# Fitting a minibinder to the surface loops of kynurenine formamidase

The target was kynurenine formamidase from Paracidovorax citrulli: MTTPRMLWDISAPVHAGSPVFPGDTPYSQQWCATIGPQCPVNVSALAMSPHVGTHADAPLHYDPQGATIGDVPLDAFIGPCRVIHAIGRGPLVAWEHIAHALGADRPALPQRVLVRTYERMPLDRWDAALAAYAPDTIERLADLGVVLVGIDTASIDPADSKSLDSHQVIRRRGLRVLENLVLDEVPEGDYELIALPLKLTTADASPVRAVLRTPA

The starting design was an 81-residue minibinder: GMSPEYARSVYENLRNALDAGAMGSYRISPTFLDRVAELVRRGGLDPEILRRLREAVRRAAPRALEFQRPAYARLEAALDQ

Structure prediction before any mutation:
Amino acid sequence: MTTPRMLWDISAPVHAGSPVFPGDTPYSQQWCATIGPQCPVNVSALAMSPHVGTHADAPLHYDPQGATIGDVPLDAFIGPCRVIHAIGRGPLVAWEHIAHALGADRPALPQRVLVRTYERMPLDRWDAALAAYAPDTIERLADLGVVLVGIDTASIDPADSKSLDSHQVIRRRGLRVLENLVLDEVPEGDYELIALPLKLTTADASPVRAVLRTPA
Amino acid sequence: GMSPEYARSVYENLRNALDAGAMGSYRISPTFLDRVAELVRRGGLDPEILRRLREAVRRAAPRALEFQRPAYARLEAALDQ
């Protein structure tokens, strides 16, 4: 039996007006050449924090001895994935908010889990009340063999966190993280995730063009 | 200079940082501080935002991390005008 092949672009748009974690460097673009009578090309230069928009964190982000985003293995960023709805759940997404998608009466849990917390992701403003993961939720997902967690908010830790408890679970358990996903139109279920980071060999994170497609 | 869209983004970023009490955080980028200094030099900021910024910088600059310190100094200079 075959299912229709569907593709969801789960990436936030990025431009000069895109919200950023307060104090971060916003996206900016400078035109270096523009098409005209004497110039056949448009060329620009970009500057931004690698944490603006949909992105993958590297171990270096939370571990001074951690790998850069260009050096992490790609295996976590492509493969079977479950999207779980915890819409309106917060400030911490707890185990009970996702347990409905994890029972023995369900397909085996894939190694990648994405949590949707917004009915409509706020693409044009910063949300100081962003939902984050409870650290225990990440611990328990790791116990089940999950290697990547994602969320449709700007951070897996509360916006005002100083200890970054969920990033520290990620560090200790060796998981990967996607943040600022756009899951507004994505039904709960299983997909193939493709969210490969750029090969930035000195960076603490990378923008990604994240997509989901129906499984083969 | 900054485009109108980018200037508005820097202003909103500043408001968010002030609202969060984050002007002293390790997360504050030197680039952001330089863009705020440019907004200050242009004039026309909401007087209340300017007052909050002055107070926040007064408290944050002495505790600035090494990489932030030059940008805080430039912002302080802009605020002294």

The site consisted mainly of a target loop running from H15 to Y27, together with the strand residue S28 and nearby W126. The binder's first helix laid E5, Y6, S9, N13 and N16 along this surface. R27 and S29 in the following loop, and T31 and F32 in the second helix, met the stretch from target F21 to T25. Below, residues belong to the binder unless identified as the target's.

All structures here were computed, so every effect on binding is a prediction rather than a measurement.

## The first helix and its flanking positions

The first mutant combined Y6N, R27M and F32H. Y6 had rested against target A16, P26, Y27 and S28, R27 had touched target F21 and formed a salt bridge with target D24, and F32 had covered target G23. Predicted binding was far worse, and the binder could not be placed reliably. Losing aromatic packing and a charge pair together was a plausible cause.

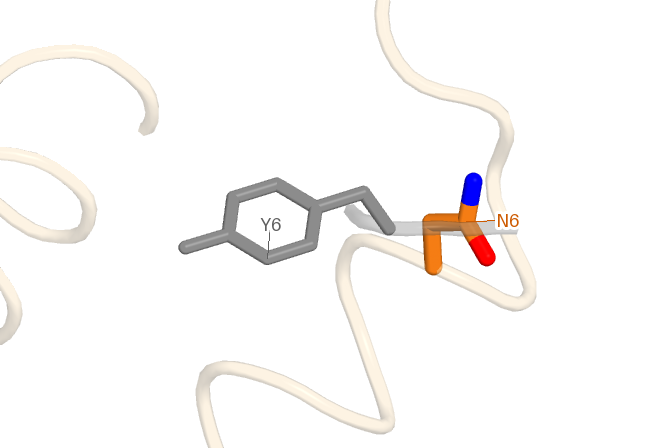
Y6N, with the old binder overlaid on the new pose, the old side chain gray and the new one orange; target residues, blue in other close-ups, are too distant to appear. Dashes in these pictures mark polar contacts in a single prediction; the description keeps to bonds found in a majority of the models.

E5A shortened a first-helix glutamate that had touched target A16 and G17 and hydrogen-bonded to target H15 and the G17 backbone. The mutant was predicted to bind worse, though with some doubt. Alanine only grazed target A16, and its methyl group could not replace the hydrogen bonds.

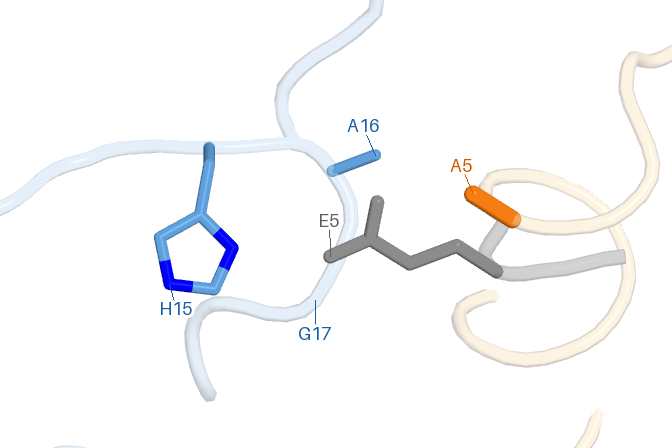
E5A beside target H15, A16 and G17.

Next came S9N, G21L and R63E. S9 had hydrogen-bonded to the backbone of target A16, while the two loop residues had no lasting target contact. This combination was predicted to bind worse. The binder shifted, N9 bonded to the backbone of target G17, and E5 lost its hydrogen bonds. That loss may have mattered, but the shift could not be traced to any one change.

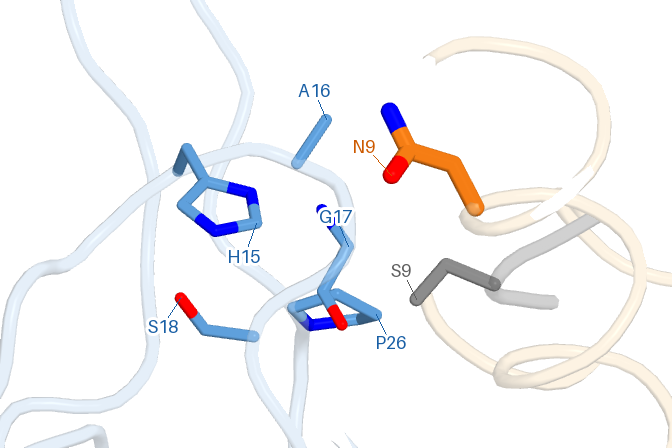
S9N with target H15 through S18 and P26.

R35M replaced a second-helix arginine that had no stable contact with the target. Predicted binding stayed about the same. Methionine did not engage the target either, which probably explained the indifference.

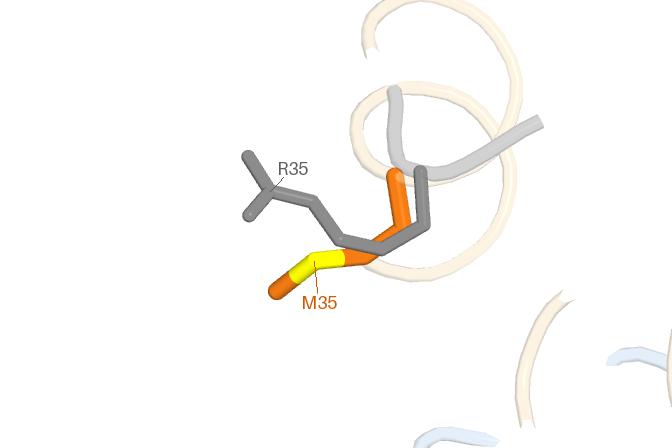
R35M, with no target residue near enough to draw.

M2Y, Y6I and R27K altered a loop residue with no steady partner, the tyrosine against target A16 and P26 through S28, and the arginine paired with target D24. The prediction was for worse binding. In a shifted pose, Y2 met target A16, I6 moved to target H15, and K27 kept target F21 without the salt bridge. E5 again lost its hydrogen bonds, suggesting a poorly seated helix.

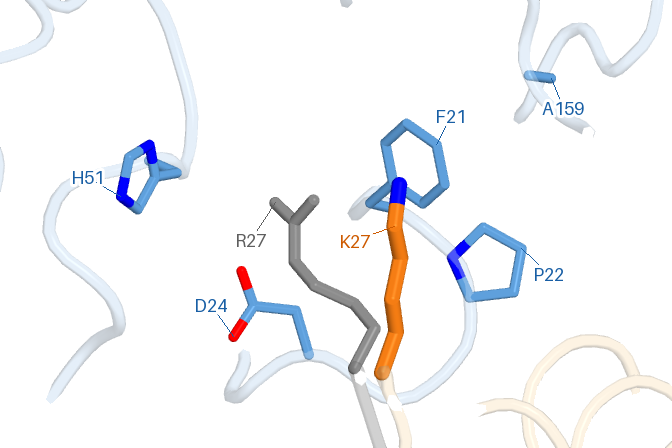
R27K near target F21, P22, D24, H51 and A159.

Y6I alone removed the ring that had spanned target A16 and P26 through S28. It was predicted to bind worse. Isoleucine reached only target S28, E5 lost its hydrogen bonds, and N16 left target W126. A poor fit at position 6 apparently affected contacts along the helix.

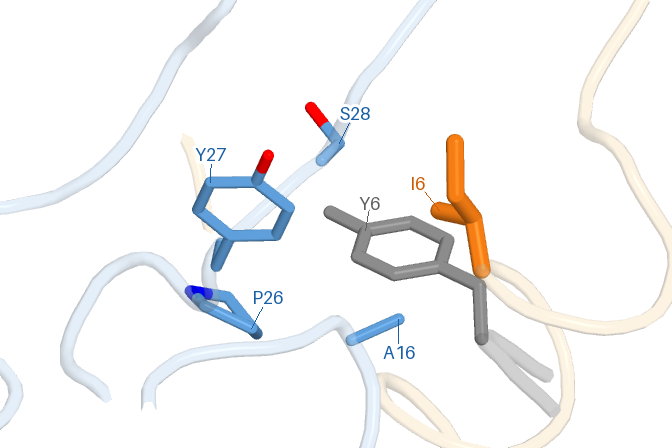
Y6I facing target A16, P26, Y27 and S28.

R27K by itself kept a positive charge at the position that had met target F21 and D24. The mutant was predicted to bind about as well as the start. Lysine still touched target F21, and new hydrogen bonds to the backbone of target A159 and S161 may have offset the missing salt bridge.

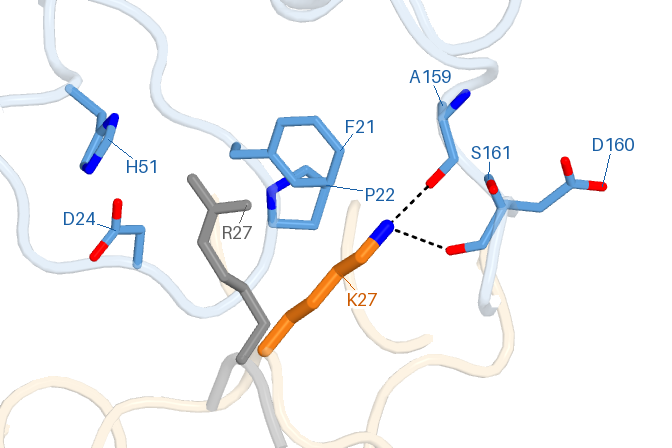
R27K with target F21, D24 and A159 through S161.

Y6V put a small branched side chain where tyrosine had touched target A16 and P26 through S28. Predicted binding was essentially unchanged. Valine retained target A16 and S28, while N13 and A17 gained contact with target P22. The ring thus seemed dispensable, and valine, unlike isoleucine, left the E5 bonds intact. The starting sequence remained the best design so far.

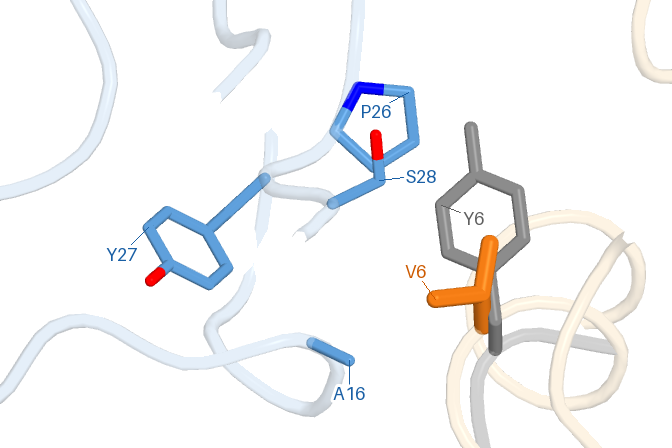
Y6V facing target A16, P26, Y27 and S28.

## Around target P22, T25 and P26

Y6L, S9N and R35M were then combined. Y6 had lain against target A16 and P26 through S28, S9 had bonded to the target A16 backbone, and R35 had lacked a steady partner. This mutant was predicted to bind far better and became the best design so far.

L6 and M35 both settled against target P26, while N9 touched target G17 and bonded to the backbone of target A16 and S18. Proline's nonpolar ring suits aliphatic neighbors, and asparagine's amide can both donate and accept hydrogen bonds. Because R35M had been neutral alone and S9N had appeared in a poorer mutant, the changes may have cooperated, although Y6L was never tested separately.

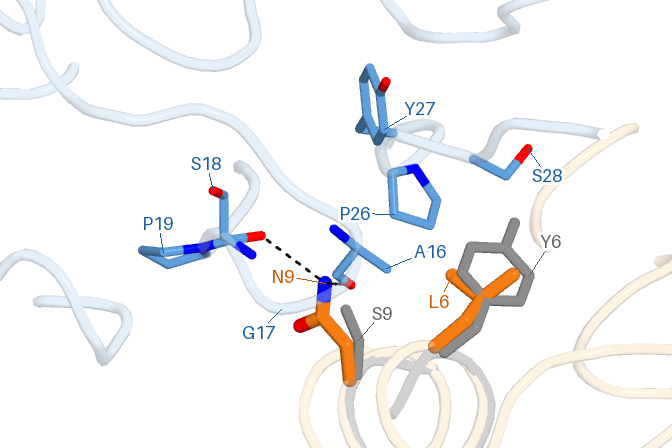
Y6L and S9N along target A16 through P19 and P26 through S28.

N16L, M23F and S25D were added to that design. N16 had touched target P22 and W126, and neither loop residue had held a contact. Predicted binding was slightly better, so all three were carried forward. L16 offered a nonpolar surface to the same rings, D25 formed a salt bridge with target K162, and F23 found no steady partner. Either the packing or the charge pair could have helped. Meanwhile, R27 left target F21 and lay near the like charge of target K162, perhaps limiting the gain.

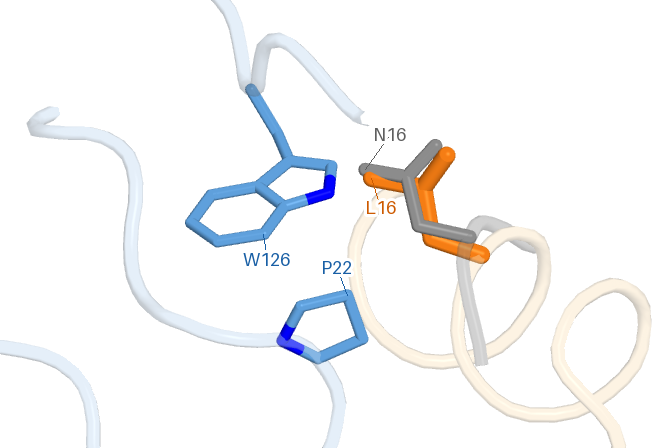
N16L beside target P22 and W126.

T31P changed a second-helix residue that had rested on target T25. It was predicted to bind better and joined the best design so far. Proline kept that contact, N13 gained a bond to the target V20 backbone, and S29 touched target D24. Proline restricts the backbone and is often tolerated near the start of a helix, so it may have steadied this corner.

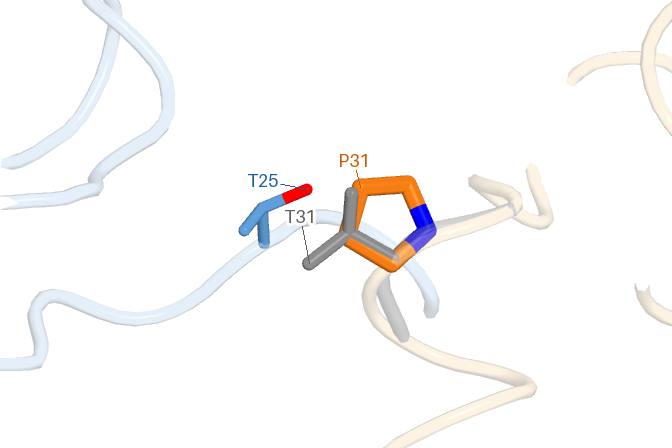
T31P next to target T25.

## Along target H15 to G23

E5A was tried in this new setting, again removing the glutamate bonded to target H15 and G17. Predicted binding hardly moved, and the change was not kept. Alanine merely brushed target A16 and G17, so the remodeled interface perhaps depended less on those bonds.

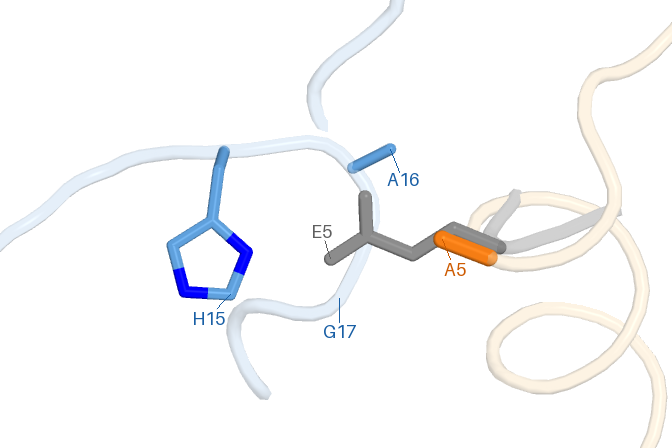
E5A beside target H15, A16 and G17.

L6Y, L16N and P31T restored three starting residues. L6 had touched target A16, P26 and S28, L16 target P22 and W126, and P31 target T25. The mutant was predicted to bind far worse. Y6 missed target P26, and although N16 and T31 kept the same partners, N13 lost its bonds to the backbone of target V20 and F21. Similar contacts apparently concealed a poorer overall fit.

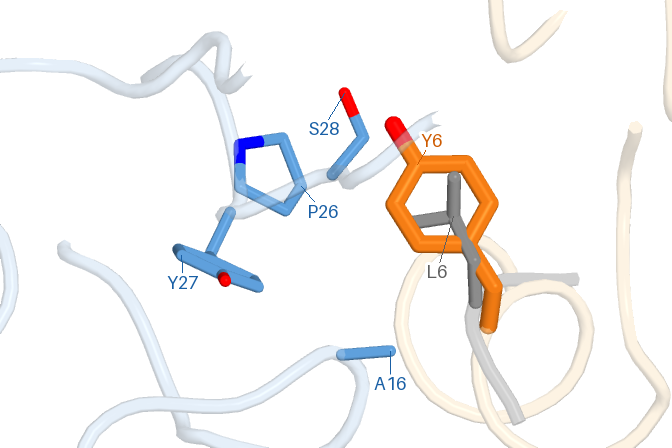
L6Y facing target A16, P26, Y27 and S28.

Another mutant carried E5A, N9Q and R27V. E5 had bonded to target H15 and G17, N9 had bonded to target A16 and S18, and R27 had sat near target K162. Worse binding was predicted. A5 made only glancing contact, V27 met target F21, and Q9 bonded to the backbone of target G17 and S18. Q9 also reached target P26, which L6 lost, so the longer amide may have crowded its neighbor.

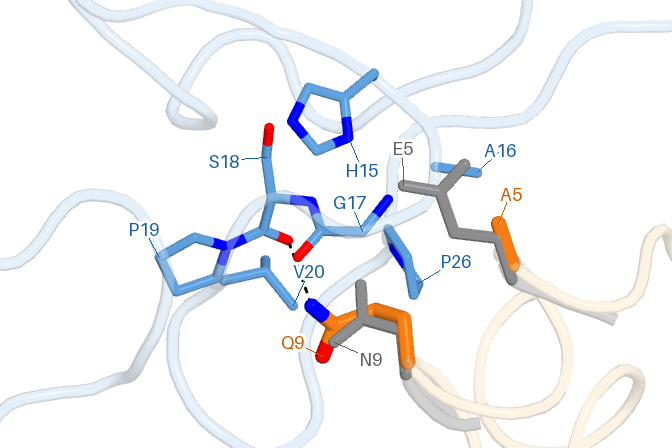
N9Q and E5A with target H15 through V20 and P26.

E5K reversed the charge of the residue bonded to target H15 and G17. It was predicted to bind worse. Lysine lay against target A16 and G17 without hydrogen bonding, and N13 lost its bonds to target V20 and F21. Since alanine had been tolerated in this design, the positive charge or greater length was the likelier problem.

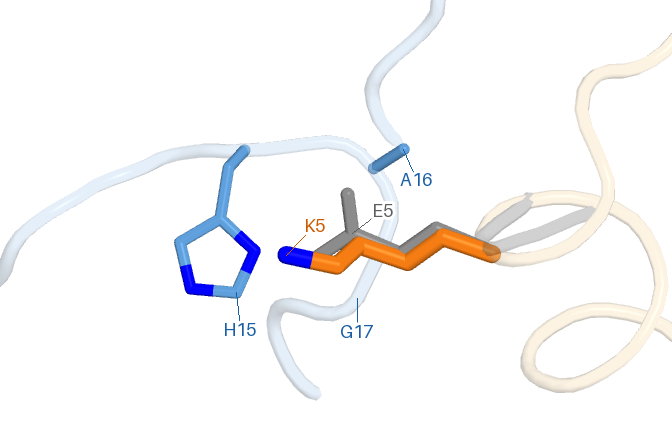
E5K beside target H15, A16 and G17.

F32Q exchanged the second-helix ring over target G23 for a polar amide. Predicted binding became far worse, with no dependable placement of the binder. Glycine leaves its backbone open to a flat ring, so F32 may have anchored the complex, though it could also have supported the binder's own fold.

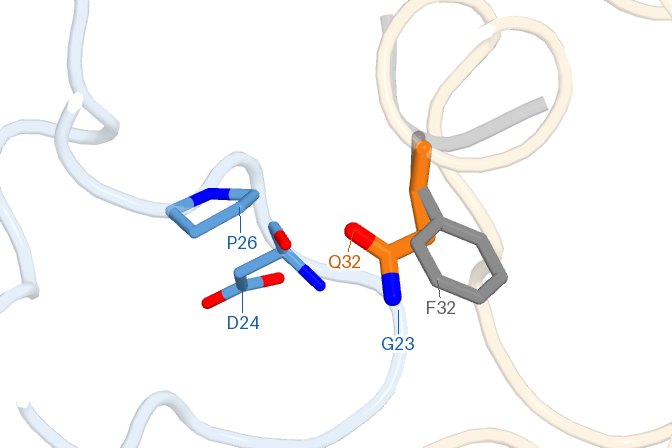
F32Q with target G23, D24 and P26.

E5A, L6D and L16R removed the bonds to target H15 and G17 and placed charges where leucines had met target P26, P22 and W126. This set was predicted to bind far worse. A5 scarcely reached target A16, D6 kept only target S28, and R16 kept only target P22. Given the tolerance for E5A alone, charged groups against nonpolar rings were the probable cause.

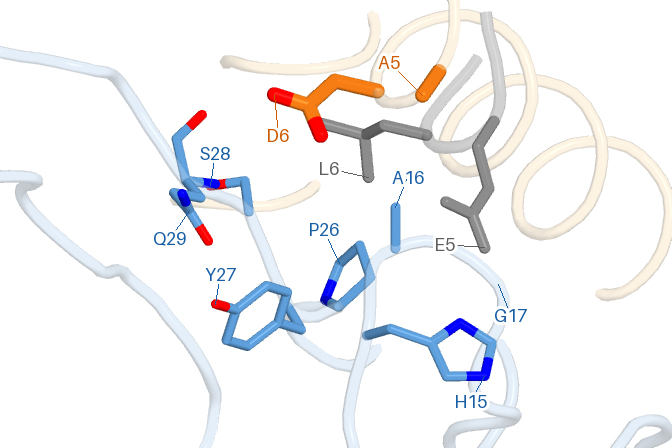
L6D and E5A with target H15 through G17 and P26 through Q29.

E5D, N13Y and I28N were made together. E5 had bonded to target H15 and G17, N13 had touched target P22 and bonded to the backbone of target V20, F21 and G23, and loop residue I28 had grazed target G23. The prediction was for far worse binding. D5 touched only target A16, and N28 still grazed target G23. Y13 spread over target P19, V20, P22 and W126 but bonded only to the V20 backbone, and the D25 salt bridge disappeared. Added bulk seemingly could not replace well-placed hydrogen bonds, though no change was isolated.

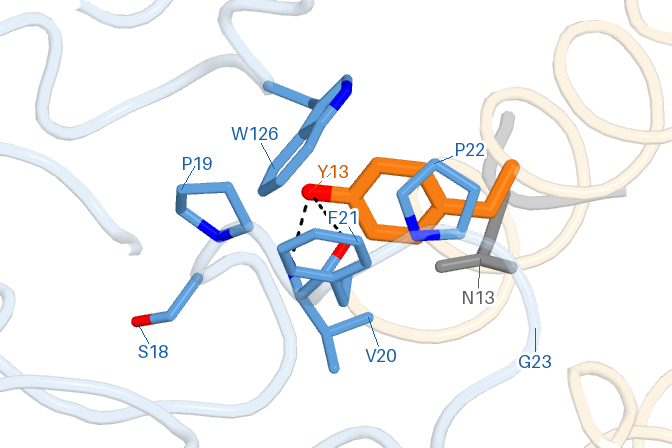
N13Y with target S18 through G23 and W126.

## The interface as a whole

The best design overall carried Y6L, S9N, N16L, M23F, S25D, T31P and R35M, and was predicted to bind far better than the start, with a confidently modeled interface.

Its sequence was: GMSPELARNVYENLRLALDAGAFGDYRISPPFLDMVAELVRRGGLDPEILRRLREAVRRAAPRALEFQRPAYARLEAALDQ

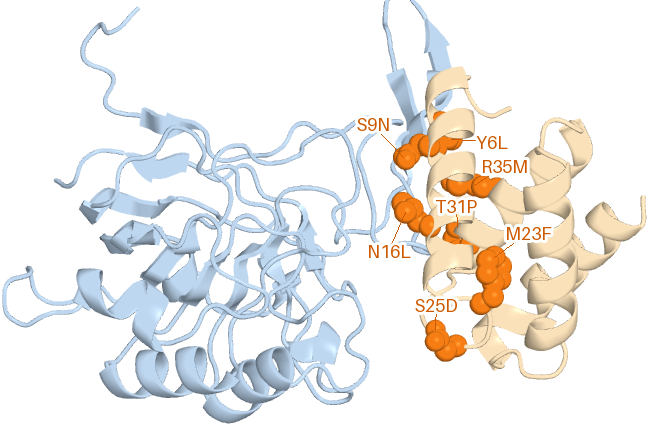
The final complex, with the target pale blue, the binder pale orange and side chains that differ from the start as orange spheres.

The predictions favored a binder that met the target loop's exposed backbone with compact polar side chains, namely N9, N13 and S29. Around them, they favored nonpolar cover: L6 and M35 at target P26, L16 at target P22 and W126, and A17 at target P22. Single changes gave the clearest support to proline at 31, against target T25, and phenylalanine at 32, over target G23. At the edges, D25 complemented target K162, and position 5 accepted glutamate or, in the final setting, alanine.

The predictions argued against lysine at 5, glutamine at 32 and, in the starting design, isoleucine at 6. With less certainty, because these changes came in groups, they also disfavored charges at 6 and 16, a longer amide at 9 and a bulky ring at 13.